# Shaping a nanobody against a DUF5666 protein

The target was a DUF5666 domain-containing protein from Gemmatimonadetes: MIRFLTRRDAVRTFPGLGALSILLLVPGHAFAQAHPNPATPDSLRQIQTMEPRIGPPGTEVSLYTENIPLQARVVVGLGAIGTGFEELGTGDQGEFGEIGATVSVPETATWDRAVVFIIFNGNFAPTGLSDPFHVTDEAGRIQRTGMIAGQENGCVTFEDRDGYAYTLAGNLGDAATGDYLIVEGAASRSVACPHADTIEVDRMEETEPFERPGPEPFR

The starting nanobody, numbered sequentially rather than by an antibody scheme, was: QVQLVESGGGLVQAGGSLRLSCAASGSIFSISFMGWYRQAPGKQRDFLAVIINGAFTFYADSVKGRFTISRDNAKNTAYLQMNSLKVEDTAVYYCAANLLSDPDKMYWGQGTQVTVSS

Modelled complex:
Amino acid sequence: MIRFLTRRDAVRTFPGLGALSILLLVPGHAFAQAHPNPATPDSLRQIQTMEPRIGPPGTEVSLYTENIPLQARVVVGLGAIGTGFEELGTGDQGEFGEIGATVSVPETATWDRAVVFIIFNGNFAPTGLSDPFHVTDEAGRIQRTGMIAGQENGCVTFEDRDGYAYTLAGNLGDAATGDYLIVEGAASRSVACPHADTIEVDRMEETEPFERPGPEPFR
Amino acid sequence: QVQLVESGGGLVQAGGSLRLSCAASGSIFSISFMGWYRQAPGKQRDFLAVIINGAFTFYADSVKGRFTISRDNAKNTAYLQMNSLKVEDTAVYYCAANLLSDPDKMYWGQGTQVTVSS
Repeated sequence: MIRFLTRRDAVRTFPGLGALSILLLVPGHAFAQAHPNPATPDSLRQIQTMEPRIGPPGTEVSLYTENIPLQARVVVGLGAIGTGFEELGTGDQGEFGEIGATVSVPETATWDRAVVFIIFNGNFAPTGLSDPFHVTDEAGRIQRTGMIAGQENGCVTFEDRDGYAYTLAGNLGDAATGDYLIVEGAASRSVACPHADTIEVDRMEETEPFERPGPEPFR
Repeated sequence: QVQLVESGGGLVQAGGSLRLSCAASGSIFSISFMGWYRQAPGKQRDFLAVIINGAFTFYADSVKGRFTISRDNAKNTAYLQMNSLKVEDTAVYYCAANLLSDPDKMYWGQGTQVTVSS
């Protein structure tokens, strides 16, 4: 179940402040149009706020953005790269383009792959994309398959099979650049290294080398 | 401006495969996504698949596992590989694209007919 924050929803959220709730929608909306964020490189608007960024199935995630051009209807979905998506809900934008939603991570989401939230218009054209969300198990851990891409200044960069980058922390043993690994550990975020998404590795194993899909998927 | 030209449609028996192509021309570096849609007679246009930035793909549940979208940036062409085709896949298939400069406007191809016989 999902609730979109629109002008109408904001009024219903504050029943004791009926007239004042309506006033909040009018003044703030004019300022939201003055400086819309540009699209992400090549295509989509980035969803401006996603909180939290990590959690197990059932986690309630607050999404907010106001940089998406006005649409007649919006749909929020969740999916991993190269998969289908699960529709989480539908609704309308606010009159100045604001979209606010609280959505739940579905029970079907698994810990072994990052997911993204996607905003579609009524034609299912994508208009917004989130940063990765990390679905955990009940102990706050994730699993990722990938490769150590580099080590620099005490920071170990890991690139997963989907192309997302992480910092690996914890005891990495003899792991070295070019090693293909399945890593497990607590998911966190840190500013100590270039990649804020961090895995506090507590288990790892070697895996077979893999290649990400290239630009010519068929012959 | 972007122009889209679909090809690869035709008649195929149920269980068969087809590969659709969508060649893009014009301001192709401003395309934010490419997607495939279909419309059967008397029905609304259905979303099938989208590819974003040449790598991020998403599918409608009705085609997940059977259809694969891809893009060849060197050829400025998107593809839809359709496997395990069913009679209910019979429709006109449309390619669509969206420009970064005008994200509210969809550009559509002319469509290509796919007919799946039993």

Every structure and binding effect here came from computation, not from measurement.

## CDR2 and its nonpolar contacts

We begin with the nanobody swaps F58S+Y59T, which gave a predicted loss. Phe58 had rested against the target's Phe85 and Ile118, while Tyr59 only grazed the surface. The candidate could not be placed reliably, but trading a large ring for serine plausibly left that nonpolar patch uncovered.

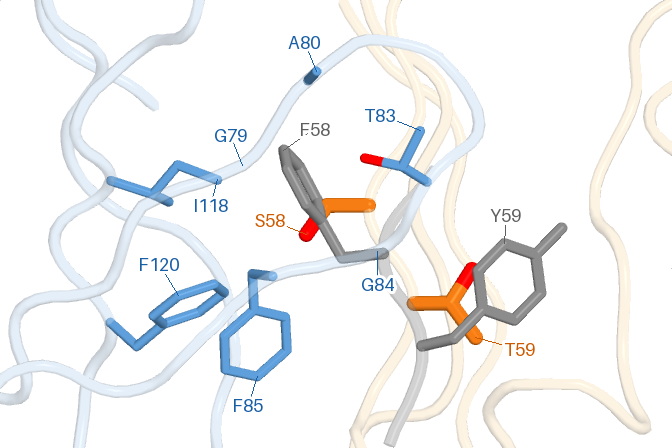
F58S+Y59T, with old side chains in gray, new ones in orange, and target residues, including Phe85 and Ile118, in blue. Only one of the repeated predictions is pictured each time, with dashes for its possible hydrogen bonds; a bond that most other predictions lack is treated as absent in the text.

I31V+F56P was also a poorer predicted binder than the start. Ile31 had no consistent partner, whereas Phe56 had leaned on the target's Ile81. With no trustworthy pose, we can only suspect that proline gave up this contact or distorted CDR2.

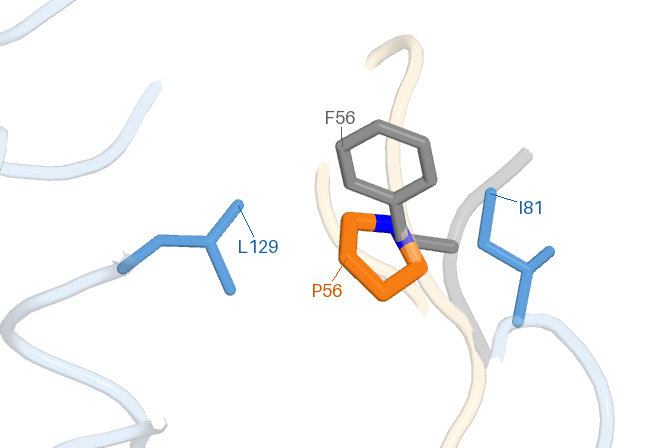
F56P, laid onto the earlier pose, near target Ile81 and Leu129.

F56L+D104S was predicted to be harmless, though no improvement. Leucine still met the target's Ile81, suggesting that position 56 did not need a ring. The pose shifted, Ser104 settled against target Pro69, and hydrogen bonds appeared elsewhere, without net benefit. The starting sequence remained our working design.

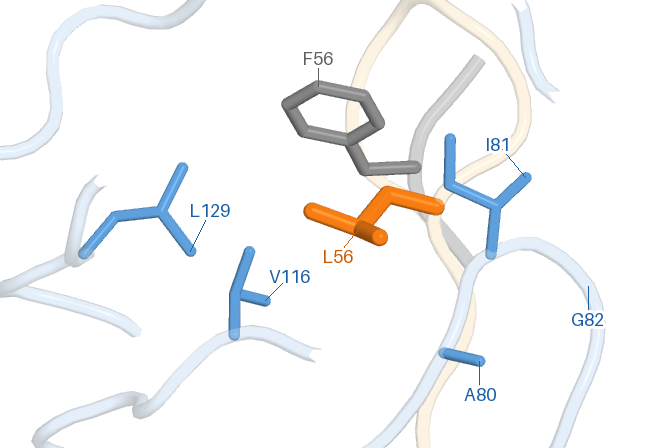
F56L beside target Ile81, Val116 and Leu129.

## CDR1 and the neighboring loops

F33W+L100E brought a predicted gain and became the working design. Tryptophan kept position 33 against the target's Ala125 and Pro126, offering them a broader ring. In CDR3, position 100 moved from target Ser43 to Pro41, and in the shifted pose framework Tyr37 hydrogen-bonded to the backbone of target Phe124. Either swap, or both, could have been responsible.

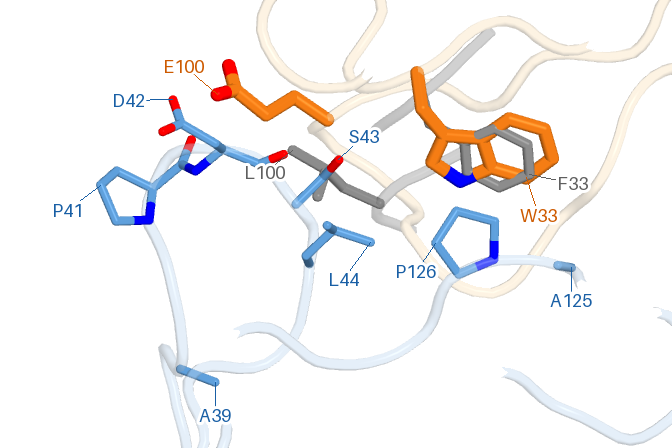
F33W+L100E with target Pro41, Ser43, Ala125 and Pro126.

With F56D+Y59T+E100L came a large predicted loss, and no dependable pose. Phe56 had covered the target's Ile81 and Leu129, unwelcoming neighbors for a charged aspartate. That seemed a likely cause, although the candidate also replaced Tyr59 and removed Glu100 from target Pro41.

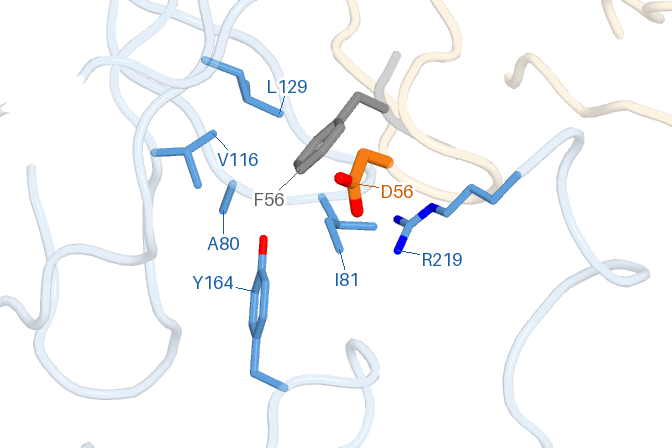
F56D among target Ile81, Val116 and Leu129.

S32V+A55S+F56I was predicted to boost binding, and all three swaps were kept. Position 32 exchanged a hydrogen bond to target Ser43 for nonpolar contact with Leu44. Ser55 met target Pro215, and Ile56 lay against Ile81 and Phe218. The nanobody's Trp33 also gained a hydrogen bond to the backbone of target Pro126. A better hydrophobic fit may have helped, but no swap was tested alone.

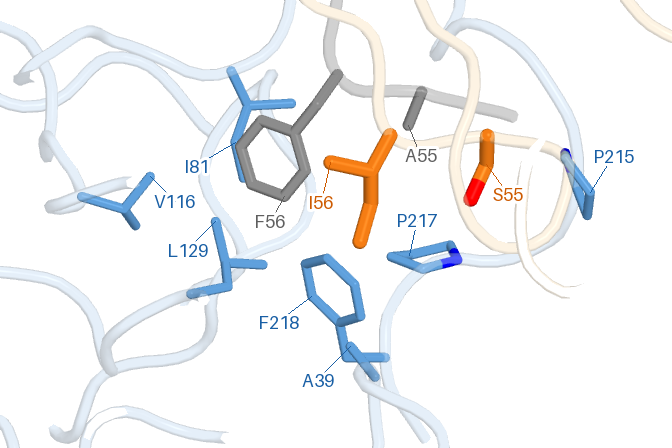
A55S+F56I near target Ile81, Pro215 and Phe218.

V32I+F58Y made a much poorer predicted binder. Ile32 still touched the target's Leu44, but the nanobody shifted, and Tyr58 left the target patch around Ile81, Val116 and Ile118 for Phe85, Phe120 and Phe124. Tyr37 lost its hydrogen bond, and Glu100 approached the target's like-charged Asp42. Perhaps the original patch could not accommodate tyrosine's hydroxyl.

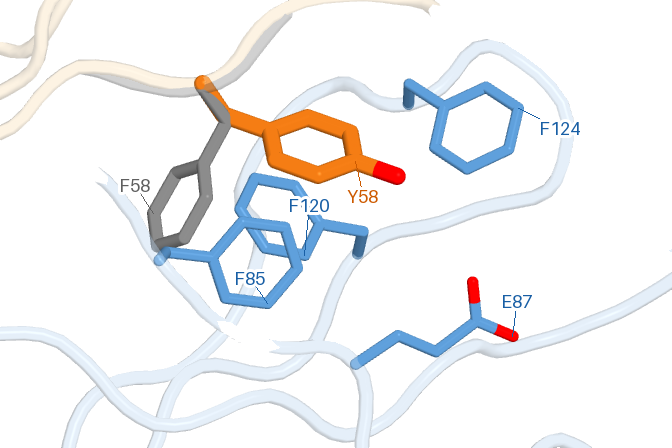
F58Y, with the old binder laid onto the new pose, near target Phe85, Phe120 and Phe124.

## Around the target's Leu44 and Pro126

Next, I52L+T57D+Y59F was predicted to diminish binding. Ile52 had spanned the target's Leu44 and Pro126; leucine reached only Leu44. Asp57 still bonded to target Gly82, but the backbone-to-backbone bonds from positions 57 and 59 to Gly82 and Thr83 were gone. Side-chain swaps had apparently disturbed main-chain pairing by moving the pose.

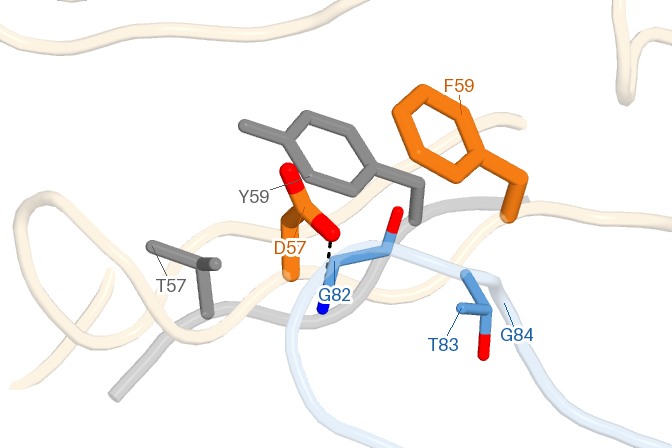
T57D+Y59F alongside target Gly82, Thr83 and Gly84.

For W33I+N53Q, the predicted loss was large. Trp33 had supplied both a broad surface and a hydrogen bond at the target's Pro126, and isoleucine's side chain could match neither. Asn53 had touched target Pro41. No convincing pose emerged, so the blame remained uncertain.

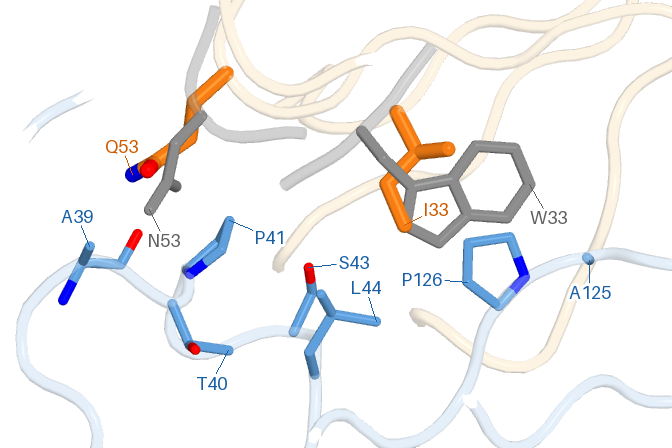
W33I+N53Q with target Pro41, Ala125 and Pro126.

N98E+M106N, both in CDR3, produced a large predicted gain and entered the working design. Asn98 had lacked a steady partner, but Glu98 formed a salt bridge with the target's Arg45. Position 106 traded contact with target Ala125 for a hydrogen bond to Asn121, and Asn53 gained one to the backbone of target Leu44. These matched polar pairs seemingly outweighed lost contacts with target Pro69 and Pro215.

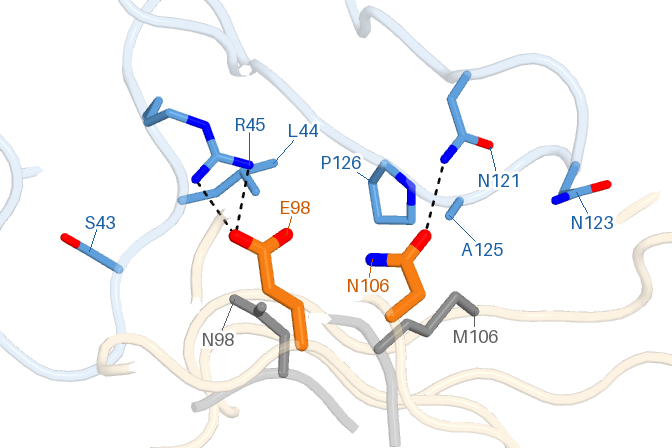
N98E+M106N with target Arg45, Asn121 and Ala125.

S30R+I52V+F58P was predicted to be very harmful. Ser30 had bonded to the backbone of target Asp42, Ile52 had bridged Leu44 and Pro126, and Phe58 had covered the patch around Ile81. The candidate's placement was unresolved, though losing the ring and constraining the backbone with proline offered one plausible explanation.

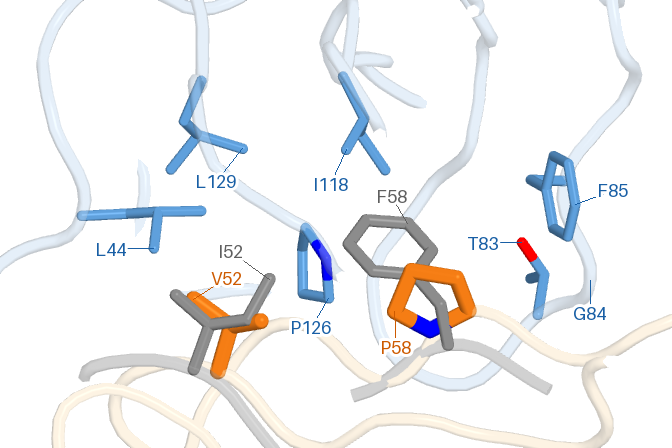
I52V+F58P near target Leu44, Ile118 and Pro126.

## The target's Pro41 to Arg45 loop and the CDR2 edge

V32S+S55L+N106I was predicted to diminish binding sharply. Ser32 regained its bond to target Ser43 but let go of Leu44, Leu55 merely brushed the target, and Ile106 could not keep the hydrogen bond to Asn121. As the pose moved, Asn53 lost its bond too, and Glu100 neared target Asp42. The damage thus appeared to spread beyond the swapped positions.

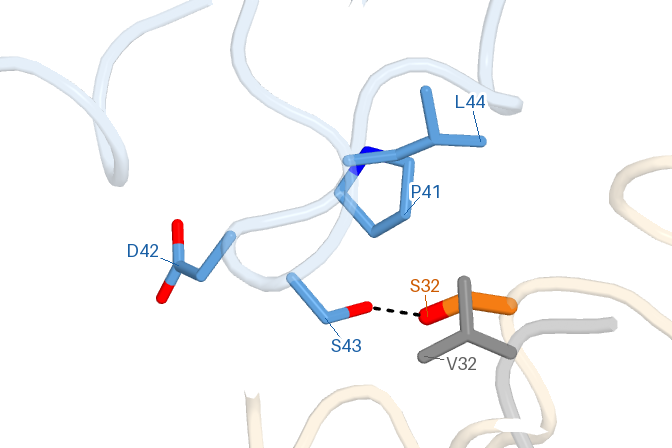
V32S beside target Ser43 and Leu44.

A predicted loss followed I31N+E100F. Position 31 only skimmed the target's Asp42 either way. Phe100 lay along target Ala39, Thr40 and Pro41, but lacked glutamate's hydrogen bond to the Asp42 backbone. Wider contact apparently did not repay that loss.

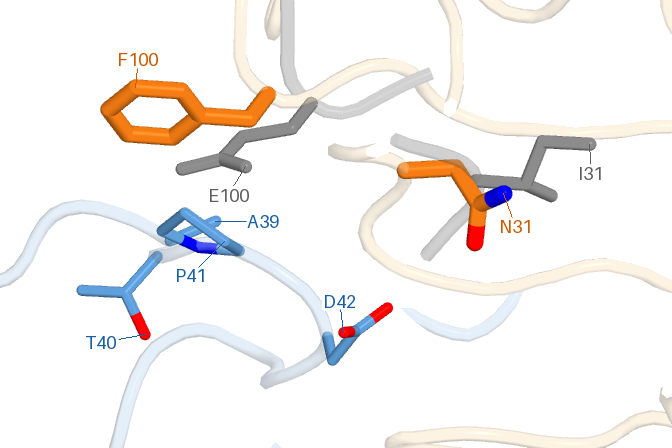
I31N+E100F along target Ala39, Thr40, Pro41 and Asp42.

F58Y+Y59F+P103R was a far poorer predicted binder. In a shifted pose, Tyr58 retained only Ile118 of its target patch, and Phe59 lost the backbone bond to target Thr83. Arg103 bonded to the backbone of target Leu44, but brought positive charge close to Arg45. Tyrosine at 58 had again accompanied a large predicted loss, though repulsion could also have contributed here.

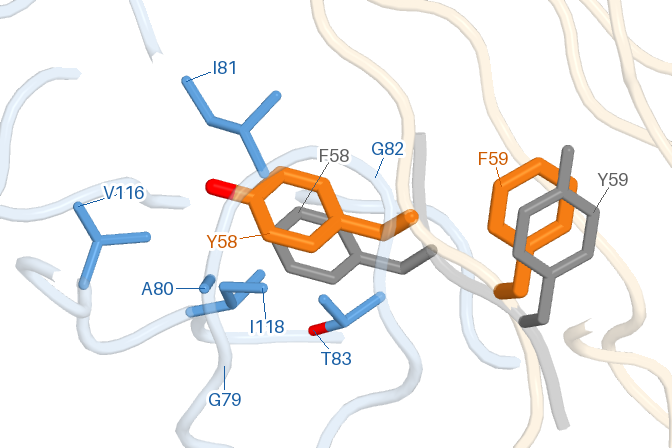
F58Y+Y59F near target Ile81, Thr83 and Ile118.

N53M+T57N also gave a large predicted loss. Met53 touched the target's Pro38, abandoning asparagine's contact with Ser43 and its bond to the Leu44 backbone. Asn106 lost its bond to target Asn121 as well. Because Asn57 preserved the pairing with target Gly82, suspicion fell mainly on position 53.

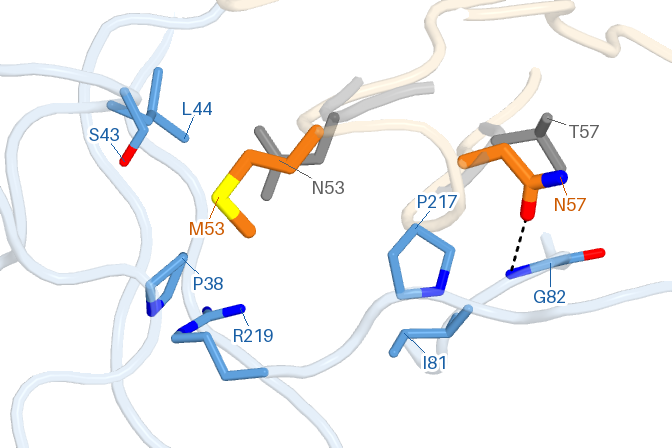
N53M+T57N with target Pro38, Ser43, Leu44 and Gly82.

## The whole interface

The best design carried S32V+F33W+A55S+F56I+N98E+L100E+M106N and was a far better predicted binder than the start: QVQLVESGGGLVQAGGSLRLSCAASGSIFSIVWMGWYRQAPGKQRDFLAVIINGSITFYADSVKGRFTISRDNAKNTAYLQMNSLKVEDTAVYYCAAELESDPDKNYWGQGTQVTVSS

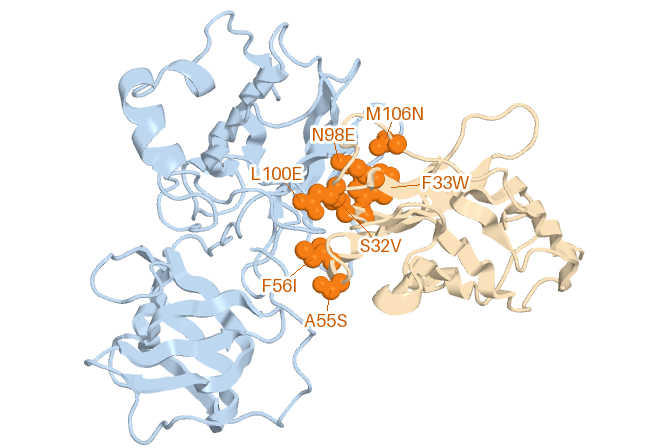
The final complex, with the target in pale blue, the nanobody in pale orange, and side chains that differ from the start as orange spheres.

So what did this target want? Since the swaps came in groups, each preference was an inference. The predictions favored a nonpolar core on the nanobody: Phe58 on the target's Ile81, Val116 and Ile118, a hydrophobic residue at 56 beside Ile81, Trp33 on Ala125 and Pro126, and Val32 and Ile52 against Leu44. Framework Tyr37 and Phe47 added contact with target Phe124.

Around that core, they favored polar side chains with specific target partners: Glu98 with Arg45, Asn106 with Asn121, Asn53 with the Leu44 backbone, and Glu100 with the Asp42 backbone. They also favored keeping the main chain of Thr57 and Tyr59 paired with target Gly82 and Thr83.

They disfavored candidates that replaced Phe58, even with tyrosine, put proline or aspartate at 56, or exchanged those polar partners for greasy side chains. Poses that brought like charges near the target's Asp42 or Arg45 were also predicted to bind much less well.